Side-chain changes in a minibinder against a NifU C-terminal domain-containing protein

A tyrosine on a target helix marks one edge of the binding site, next to a stretch of alanine, isoleucine and methionine side chains. The target is a NIF system FeS cluster assembly NifU C-terminal domain-containing protein from Sulfurimonadaceae, and the sequence shown may be only one domain of it. All structures, and the effects of all changes, are inferred from computation rather than measured.

Target sequence: MNVLLDETLEAYKNGMSAGADETKALEYFKIAADAGYVEAQVKTGLLYKAQGNNLQAMRYLIAAAYNNSAQAQALITYVSNISDSNPLNKDFRSLDALRQKELIEALIKTQIRPTLAYDGGGLELVNFIPGETPQIWLSYLGACSGCHLSSTSTADMLLDNFQTMIDKNVVLYLM

Starting binder, 64 residues: NRLKKKRKLERLFPELYSLIDQYEEKVDEMKRTGDYSPEKQEQAEALENQAFNVFKEIRRILRQ

Predicted complex (target, then binder):
């Protein structure tokens, strides 16, 4: 058992040391993930997700969620379909407005805020307007004087997340 | 009931893994042979959908 743990931790460390080499990182993280290491299961799942391999991403993220990873539990919550259609379009559109708002708030809390370079604690849902083009109104209320989501790449990332995870017709308003 | 959940998950996780492996074997075969006939594509899609259905059942149980 101590030998297996040492090998698992070494594989995880090698994955962390791979830098931008995603193929090498995936190779090492997968070794640790297959041995049950929860942090490696999350890393492996995220790498597969970034590569568009949704089935392998689901395989590792659901295992991490079973092992009580809050990040993995959030990531698997809103997957409704593997197809290249908007995976949440059917489920999201069938919900009443209150439930739709709850899902948007959960996405912001569990997936959006953790990925922001700033701590992200100040990002708030100002308003949600349901319909054929769901409108998501966000405000950034940072602790620093006027720290904001100022970059175009950040706004594009947010829109892509909402369109991918919620509904392709989503329109995002940053205040 | 924690014991019922545990027994069901012990069956479902191997089923999920098996379906994902079968899907990838089918896709690899299609790539290797160049056989992208509608029949082969439908077989791969059926495996993908089955895997996703097992994933959803596991997710449902974890939320209980």
């Amino acid at each position: 058992m101590n030998v297996l743990l040492d090998e698992t931790l070494e594989a995880y460390k090698n994955g962390m040391s791979a830098g931008a080499d995603e193929t090498k990182a995936l190779e090492y993280f997968k070794i640790a993930a297959d041995a049950g290491y929860v942090e490696a299961q999350v890393k492996t799942g995220l790498l597969y997700k970034a590569q568009g391999n949704n089935l392998q991403a689901m395989r590792y993220l659901i295992a991490a969620a079973y092992n009580n990873s809050a990040q993995a539990q959030a990531l698997i919550t809103y997957v409704s379909n593997i197809s290249d259609s908007n995976p949440l379009n059917k489920d999201f559109r069938s919900l009443d407005a209150l439930r739709q708002k709850e899902l948007i708030e959960a996405l912001i809390k569990t997936q959006i805020r953790p990925t922001l370079a700033y701590d992200g604690g100040g990002l708030e849902l100002v308003n949600f307007i349901p319909g054929e083009t769901p409108q998501i109104w966000l405000s950034y209320l940072g602790a620093c004087s006027g720290c904001h989501l100022s970059s175009t790449s950040t706004a594009d990332m947010l829109l892509d997340n909402f369109q991918t995870m919620i509904d392709k017709n989503v329109v995002l308003y940053l205040m | 009931n924690r014991l019922k959940k545990k027994r069901k998950l012990e069956r479902l996780f191997p089923e999920l893994y098996s379906l994902i492996d079968q899907y990838e074997e089918k896709v690899d075969e299609m790539k290797r042979t160049g056989d992208y006939s509608p029949e082969k594509q439908e077989q791969a899609e059926a495996l993908e959908n089955q895997a996703f259905n097992v994933f959803k059942e596991i997710r449902r149980i974890l939320r209980q």

The binder meets the site with two helices. Its first helix runs along target Leu55, Gln56, Arg59 and the tyrosine, Tyr66, while its second lies against target Met58, Ile62 and the segment from Ile76 to Ile82. Each round is compared with the working design, the best so far, which is initially the starting binder.

The first round, p.Ala51Ser + p.Phe55Met, is predicted to bind far worse. On the second helix, binder position 51 only grazes target Leu55 with either side chain. Binder Phe55 rests on target Met58, Ile62, Ile76 and Val79, whereas methionine reaches just Met58 and Ile62. The binder also moves, and its Asp21 loses a salt bridge to target Arg59. Poorer filling of this hydrophobic patch is a plausible cause, though the changes are not separated.

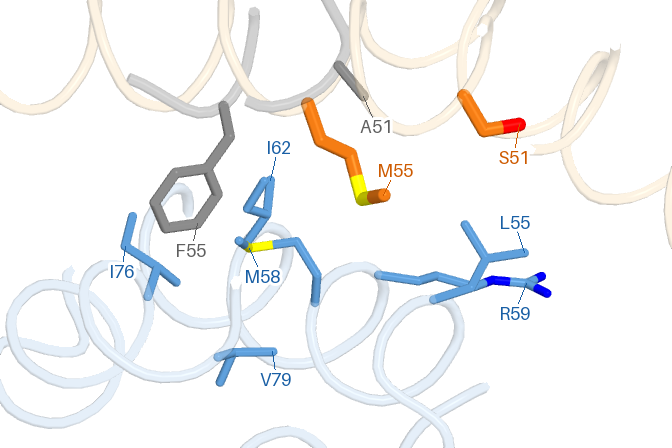
Binder p.Ala51Ser + p.Phe55Met near target Leu55, Met58, Ile62, Ile76 and Val79, with old side chains gray, new ones orange and target residues blue. In every panel, a dashed line is a polar contact in that particular model; only those that persist from model to model count as bonds in the text.

On its own, p.Phe55Val is computed to be strongly unfavorable. Valine retains only target Met58, and in the altered fit binder Arg59 loses its hydrogen bond to the backbone of target Ile76. Valine is hydrophobic but short, so the result suggests that this position needs reach as well as a nonpolar surface.

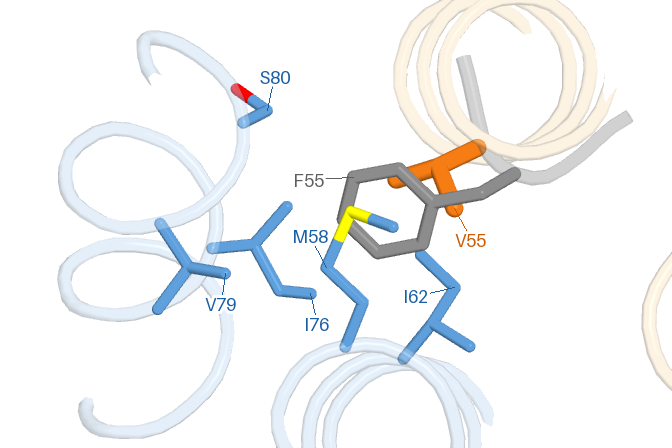
Binder p.Phe55Val with target Met58, Ile62, Ile76 and Val79.

With p.Phe52Asn, the design is predicted to bind worse. Binder Phe52, a turn away on the same helix, covers target Met58 and Val79 through Ile82. Asparagine merely brushes target Met58 and Ser80, and the binder settles differently. A small polar amide is probably a poor cover for this partly greasy surface.

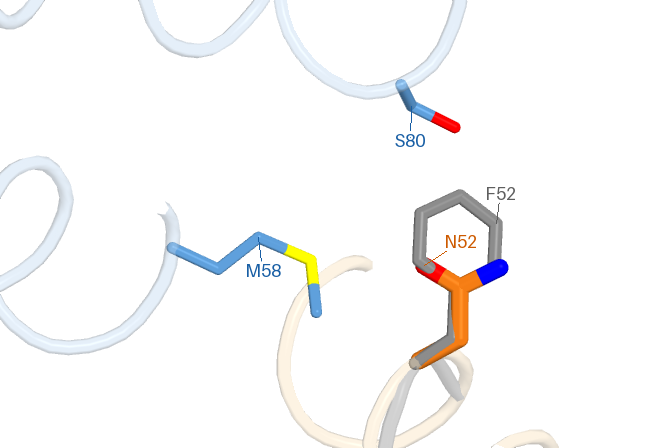
Binder p.Phe52Asn with target Met58 and Ser80, the old binder superposed on the new pose.

The pair p.Glu24Asp + p.Ile58Leu leaves predicted binding about the same. On the first helix, the shorter Asp24 gives up some packing but still hydrogen-bonds to target Gln56. On the second, Leu58 meets target Ile62 as isoleucine does. Both changes conserve the local chemistry, and neither is carried forward.

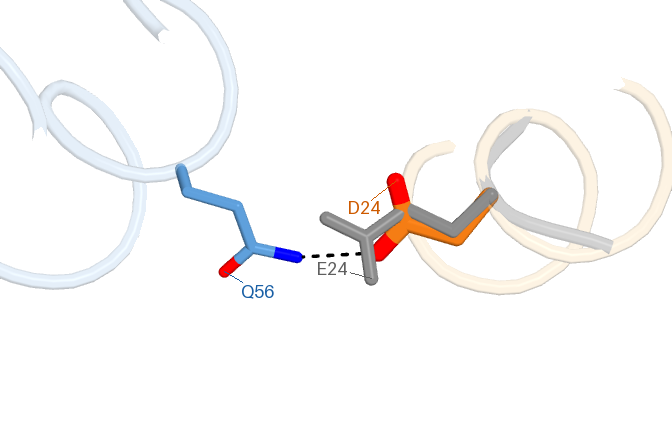
Binder p.Glu24Asp with target Gln56, the old binder superposed on the new pose.

Next, p.Glu48Phe + p.Lys56Leu is computed to be unfavorable. Binder Phe48 keeps the glutamate's contact with target Leu55 and adds target Ile82, Ser85 and Asn86, while binder position 56 has no lasting partner before or after. The binder is displaced, and its Arg59 loses a hydrogen bond to the backbone of target Val79. New packing in one place may thus come at a cost in another.

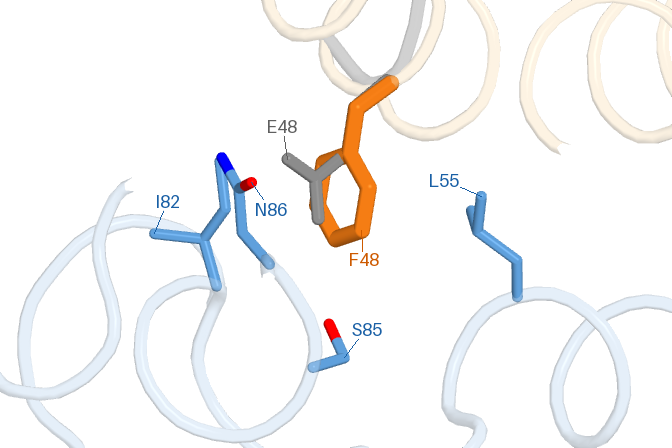
Binder p.Glu48Phe with target Leu55, Ile82, Ser85 and Asn86, the old binder superposed on the new pose.

For p.Phe13Tyr + p.Leu62Trp, the prediction is far worse binding. Binder Phe13 and Leu62 converge from opposite helices on target Ile62 and Tyr66. Enlarging both could crowd this junction, but the variant cannot be placed reliably on the target, so its contacts offer no explanation.

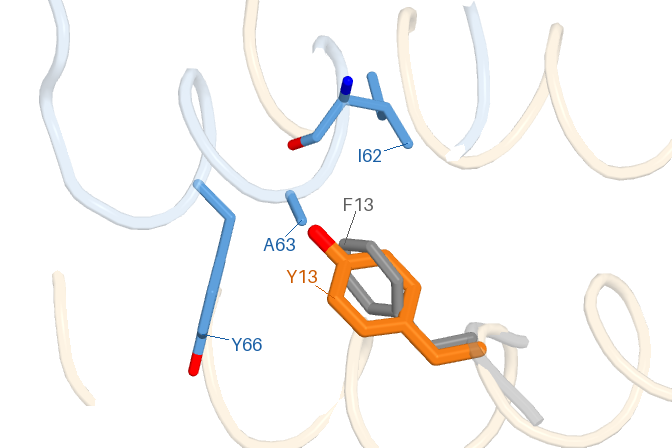
Binder p.Phe13Tyr with target Ile62, Ala63 and Tyr66, the variant superposed on the earlier design's pose.

The change p.Phe52Leu is computed to be roughly neutral. Leucine holds on to target Met58 and Ile82, though not Val79 through Asn81. Set beside the asparagine result, this suggests that hydrophobic contact matters more here than an aromatic ring. The working design keeps phenylalanine.

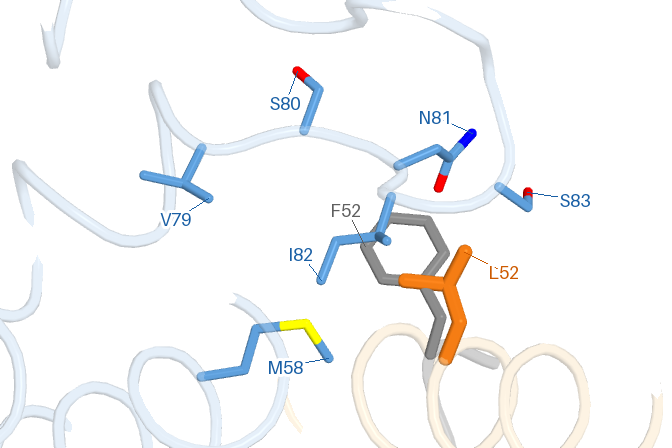
Binder p.Phe52Leu with target Met58 and Val79 through Ser83.

Combining p.Arg59Ile + p.Arg63Asn is strongly unfavorable in the computation. Late in the second helix, binder Arg59 hydrogen-bonds to the backbone of target Ile76 and Val79, and binder Arg63 to that of target Thr77. Ile59 still touches target Ile76 but has no side-chain donor, and Asn63 finds no stable partner. Removing these polar anchors together probably loosens this end of the helix.

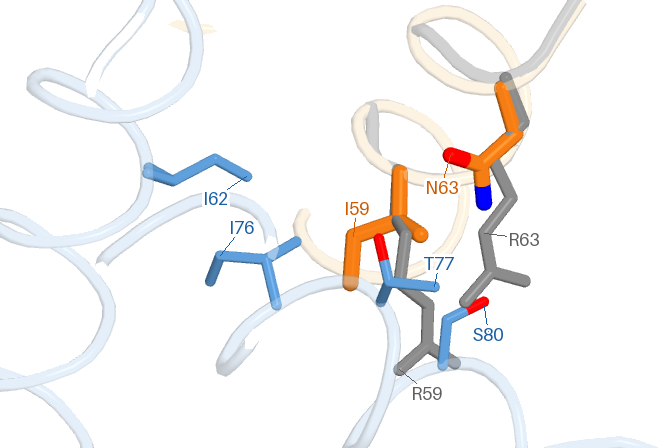
Binder p.Arg59Ile + p.Arg63Asn with target Ile62, Ile76, Thr77 and Ser80, the old binder superposed on the new pose.

The variant p.Tyr17Gln + p.Phe52Ile is predicted to bind much worse. On the first helix, Gln17 lies against target Arg59 as the tyrosine does and adds a hydrogen bond to it. Binder Ile52 leaves the phenylalanine's partners and rests only on target Ser83. Unlike leucine, isoleucine branches next to the backbone and may fit this spot badly, but the glutamine could equally be responsible.

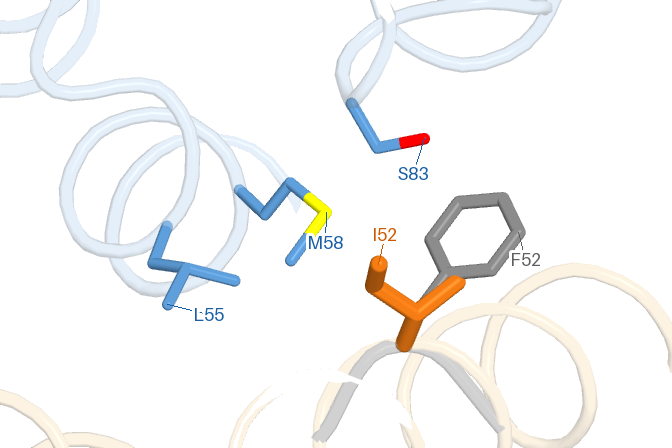
Binder p.Phe52Ile with target Leu55, Met58 and Ser83, the old binder superposed on the new pose.

A large loss of binding is predicted for p.Phe13Leu + p.Tyr17Gln. Binder Leu13 keeps target Tyr66 but releases Ile62 and Ala63, and binder Phe52 and Phe55 both slip off target Val79. Binder Gln17 again hydrogen-bonds to target Arg59. Its presence in both poor variants hints that a flat ring suits the arginine better than an amide does, although it is never tested alone.

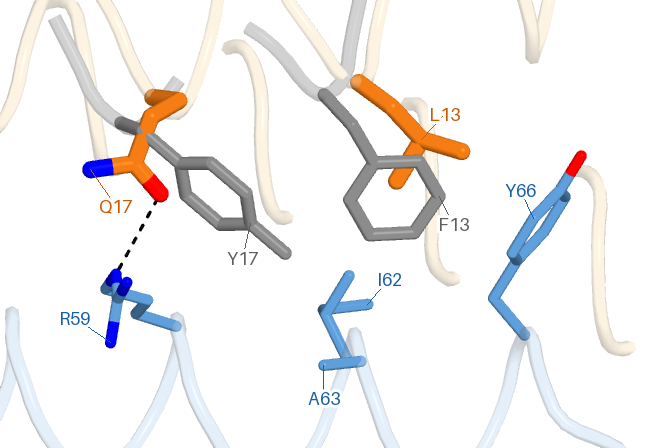
Binder p.Phe13Leu + p.Tyr17Gln with target Arg59, Ile62, Ala63 and Tyr66.

With p.Tyr23His, the design is predicted to bind better. Either ring at this first-helix position sits against target Leu55, so the direct contact does not explain the gain. The smaller histidine may permit the accompanying adjustment, in which binder Glu48 hydrogen-bonds to target Ser83 and binder Phe52 leaves target Val79. This variant becomes the working design.

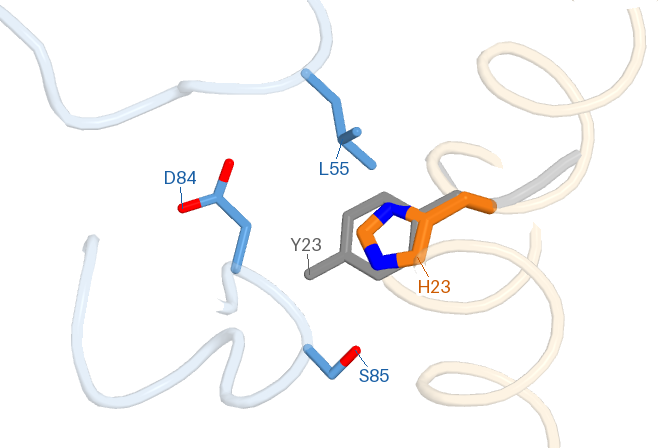
Binder p.Tyr23His with target Leu55, Asp84 and Ser85, the old binder superposed on the new pose.

On that background, p.Arg59Ile + p.Arg63Lys is computed to be highly unfavorable. Binder Ile59 exchanges the arginine's backbone hydrogen bonds for nonpolar contact with target Ile62 and Ile76. Binder Lys63 hardly reaches target Thr77, and the bond from binder Glu48 to target Ser83 disappears. A positive charge at position 63 thus seems insufficient, at least alongside Ile59.

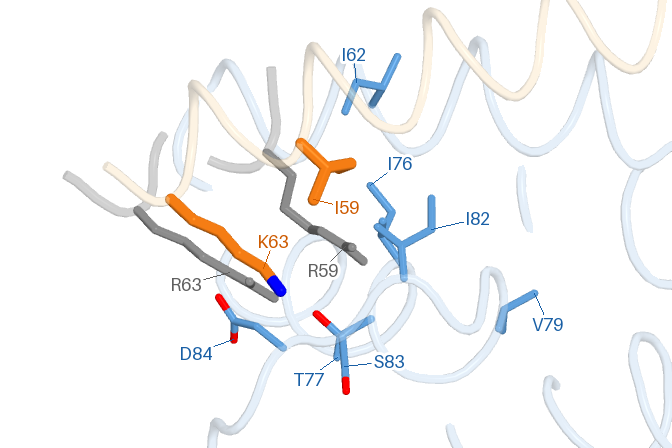
Binder p.Arg59Ile + p.Arg63Lys with target Ile62, Ile76, Thr77 and Val79, the latter near Ile82 through Asp84.

The round with p.Phe13Met + p.Tyr17Phe yields a design predicted to bind worse. Binder Met13 keeps target Ile62 and Tyr66 but not Ala63. Binder Phe17, lacking the tyrosine's hydroxyl, stays on target Arg59 and gains Ile62. These modest differences do not clearly account for the decline.

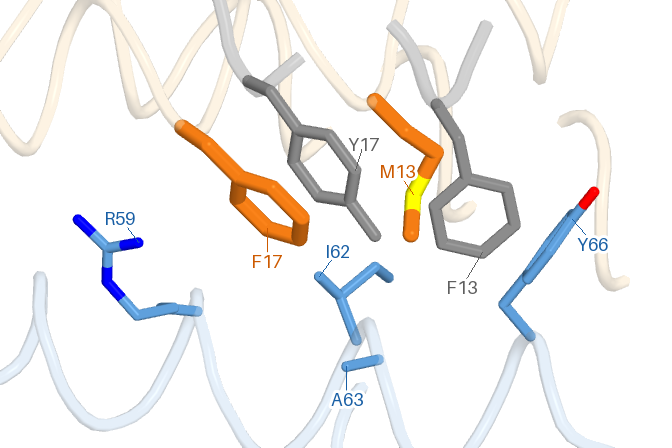
Binder p.Phe13Met + p.Tyr17Phe with target Arg59, Ile62, Ala63 and Tyr66.

The combination p.Lys56Gly + p.Arg59Ile is computed to be favorable. The second helix now engages the target's strands. Binder Ile59 gives up the arginine's hydrogen bonds and nestles against target Ile76, Thr77 and Trp137, while Gly56 comes just within reach of target Trp137 and Tyr173, which the lysine does not engage. Binder Asn49 gains a hydrogen bond to target Asn127, and binder Glu48 leaves target Ser83. Removing the lysine side chain may let the helix approach the strands. Unlike the earlier Ile59 variants, however, this one also retains binder Arg63, so neither change can take sole credit. Both enter the working design.

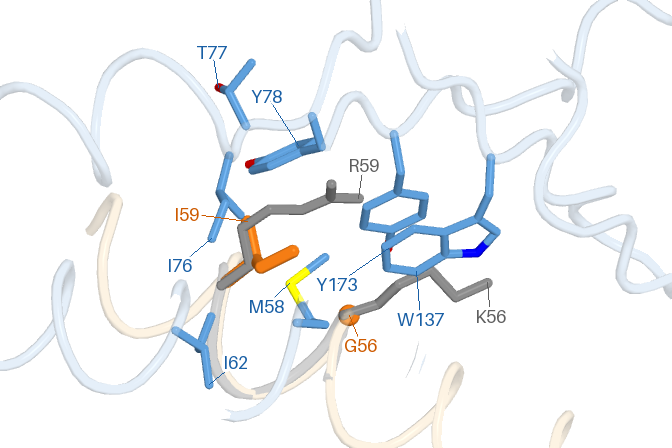
Binder p.Lys56Gly + p.Arg59Ile with target Ile76, Thr77, Tyr78, Trp137 and Tyr173, the old binder superposed on the new pose.

Adding p.Phe13Met + p.Ile58Ala gives a design predicted to bind better. Binder Phe13 by now touches only target Ile62 and Tyr66, and Met13 recovers Ala63. Binder Ala58 still meets target Ile62. Target Tyr66 loses binder Leu62 but gains packing from binder Lys6 and Glu10 and a hydrogen bond with the latter. The slimmer side chains may let the first helix close around the tyrosine. Since Met13 also appears in a poorer variant, any benefit from it seems to depend on context. Both changes are carried forward.

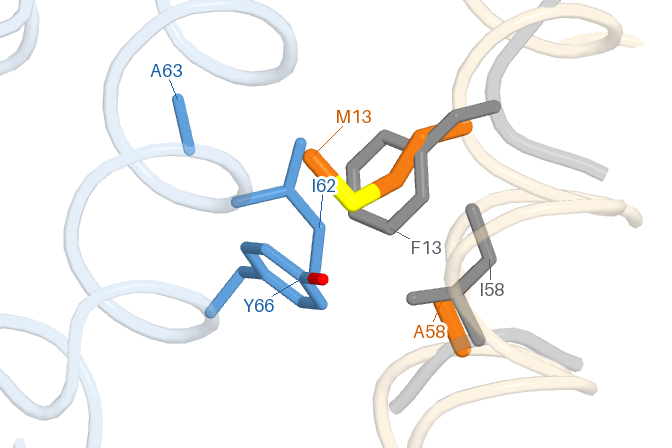
Binder p.Phe13Met + p.Ile58Ala with target Ile62, Ala63 and Tyr66.

For p.Leu9Ala + p.Phe55Trp, the computed effect is unfavorable. On the first helix, Ala9 still touches target Tyr66, but that tyrosine trades binder Lys6 and Glu10 for hydrogen bonds to the second helix's backbone. Binder Trp55 keeps the phenylalanine's current partners, target Met58, Ile62, Trp137 and Met175, except that it loses Ile76. Either reduced support for the tyrosine or an oversized ring could be the cause, and the working design is unchanged.

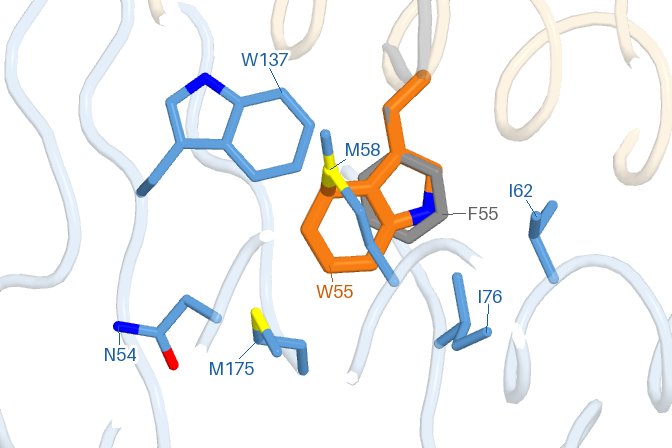
Binder p.Phe55Trp with target Met58, Ile62, Ile76, Trp137 and Met175.

The best design overall carries p.Phe13Met + p.Tyr23His + p.Lys56Gly + p.Ile58Ala + p.Arg59Ile. It is predicted to bind far better than the starting binder, with a confidently modelled interface.

Final binder: NRLKKKRKLERLMPELYSLIDQHEEKVDEMKRTGDYSPEKQEQAEALENQAFNVFGEAIRILRQ

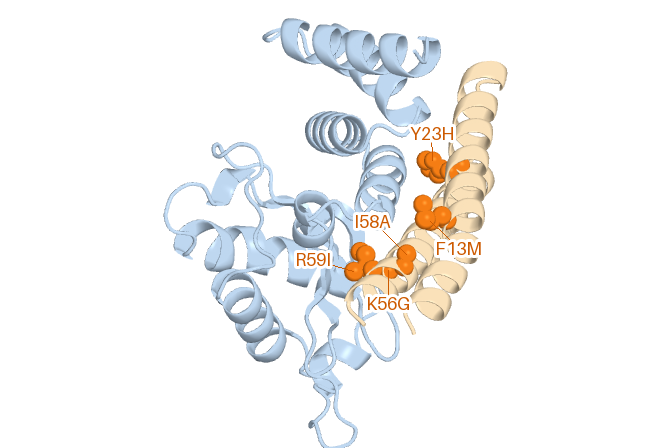
The final complex, with the target pale blue, the binder pale orange and side chains that differ from the start as orange spheres.

The predictions favor a hydrophobic center on the binder's second helix. Phe55 spans target Met58, Ile62, Ile76, Trp137 and Met175, and every variant replacing it, with a smaller or a larger side chain, fares worse. Position 52 suits phenylalanine, with leucine tolerated in the starting arrangement and asparagine disfavored. Ile59 suits the target's strands when accompanied by Gly56 and by Arg63, which hydrogen-bonds to target Thr77 and the backbone of Gln73.

On the binder's first helix, the predictions favor Lys6, Leu9, Glu10 and Met13 around target Tyr66, with a small Ala58 on the opposite helix. Target Arg59 takes a ring and a carboxylate from binder Tyr17 and Asp21, target Leu55 takes binder His23, and target Gln56 accepts either acidic residue at position 24. On the weaker evidence of paired changes, they disfavor glutamine at binder position 17, enlarging positions 13 and 62 together, and replacing both arginines at 59 and 63.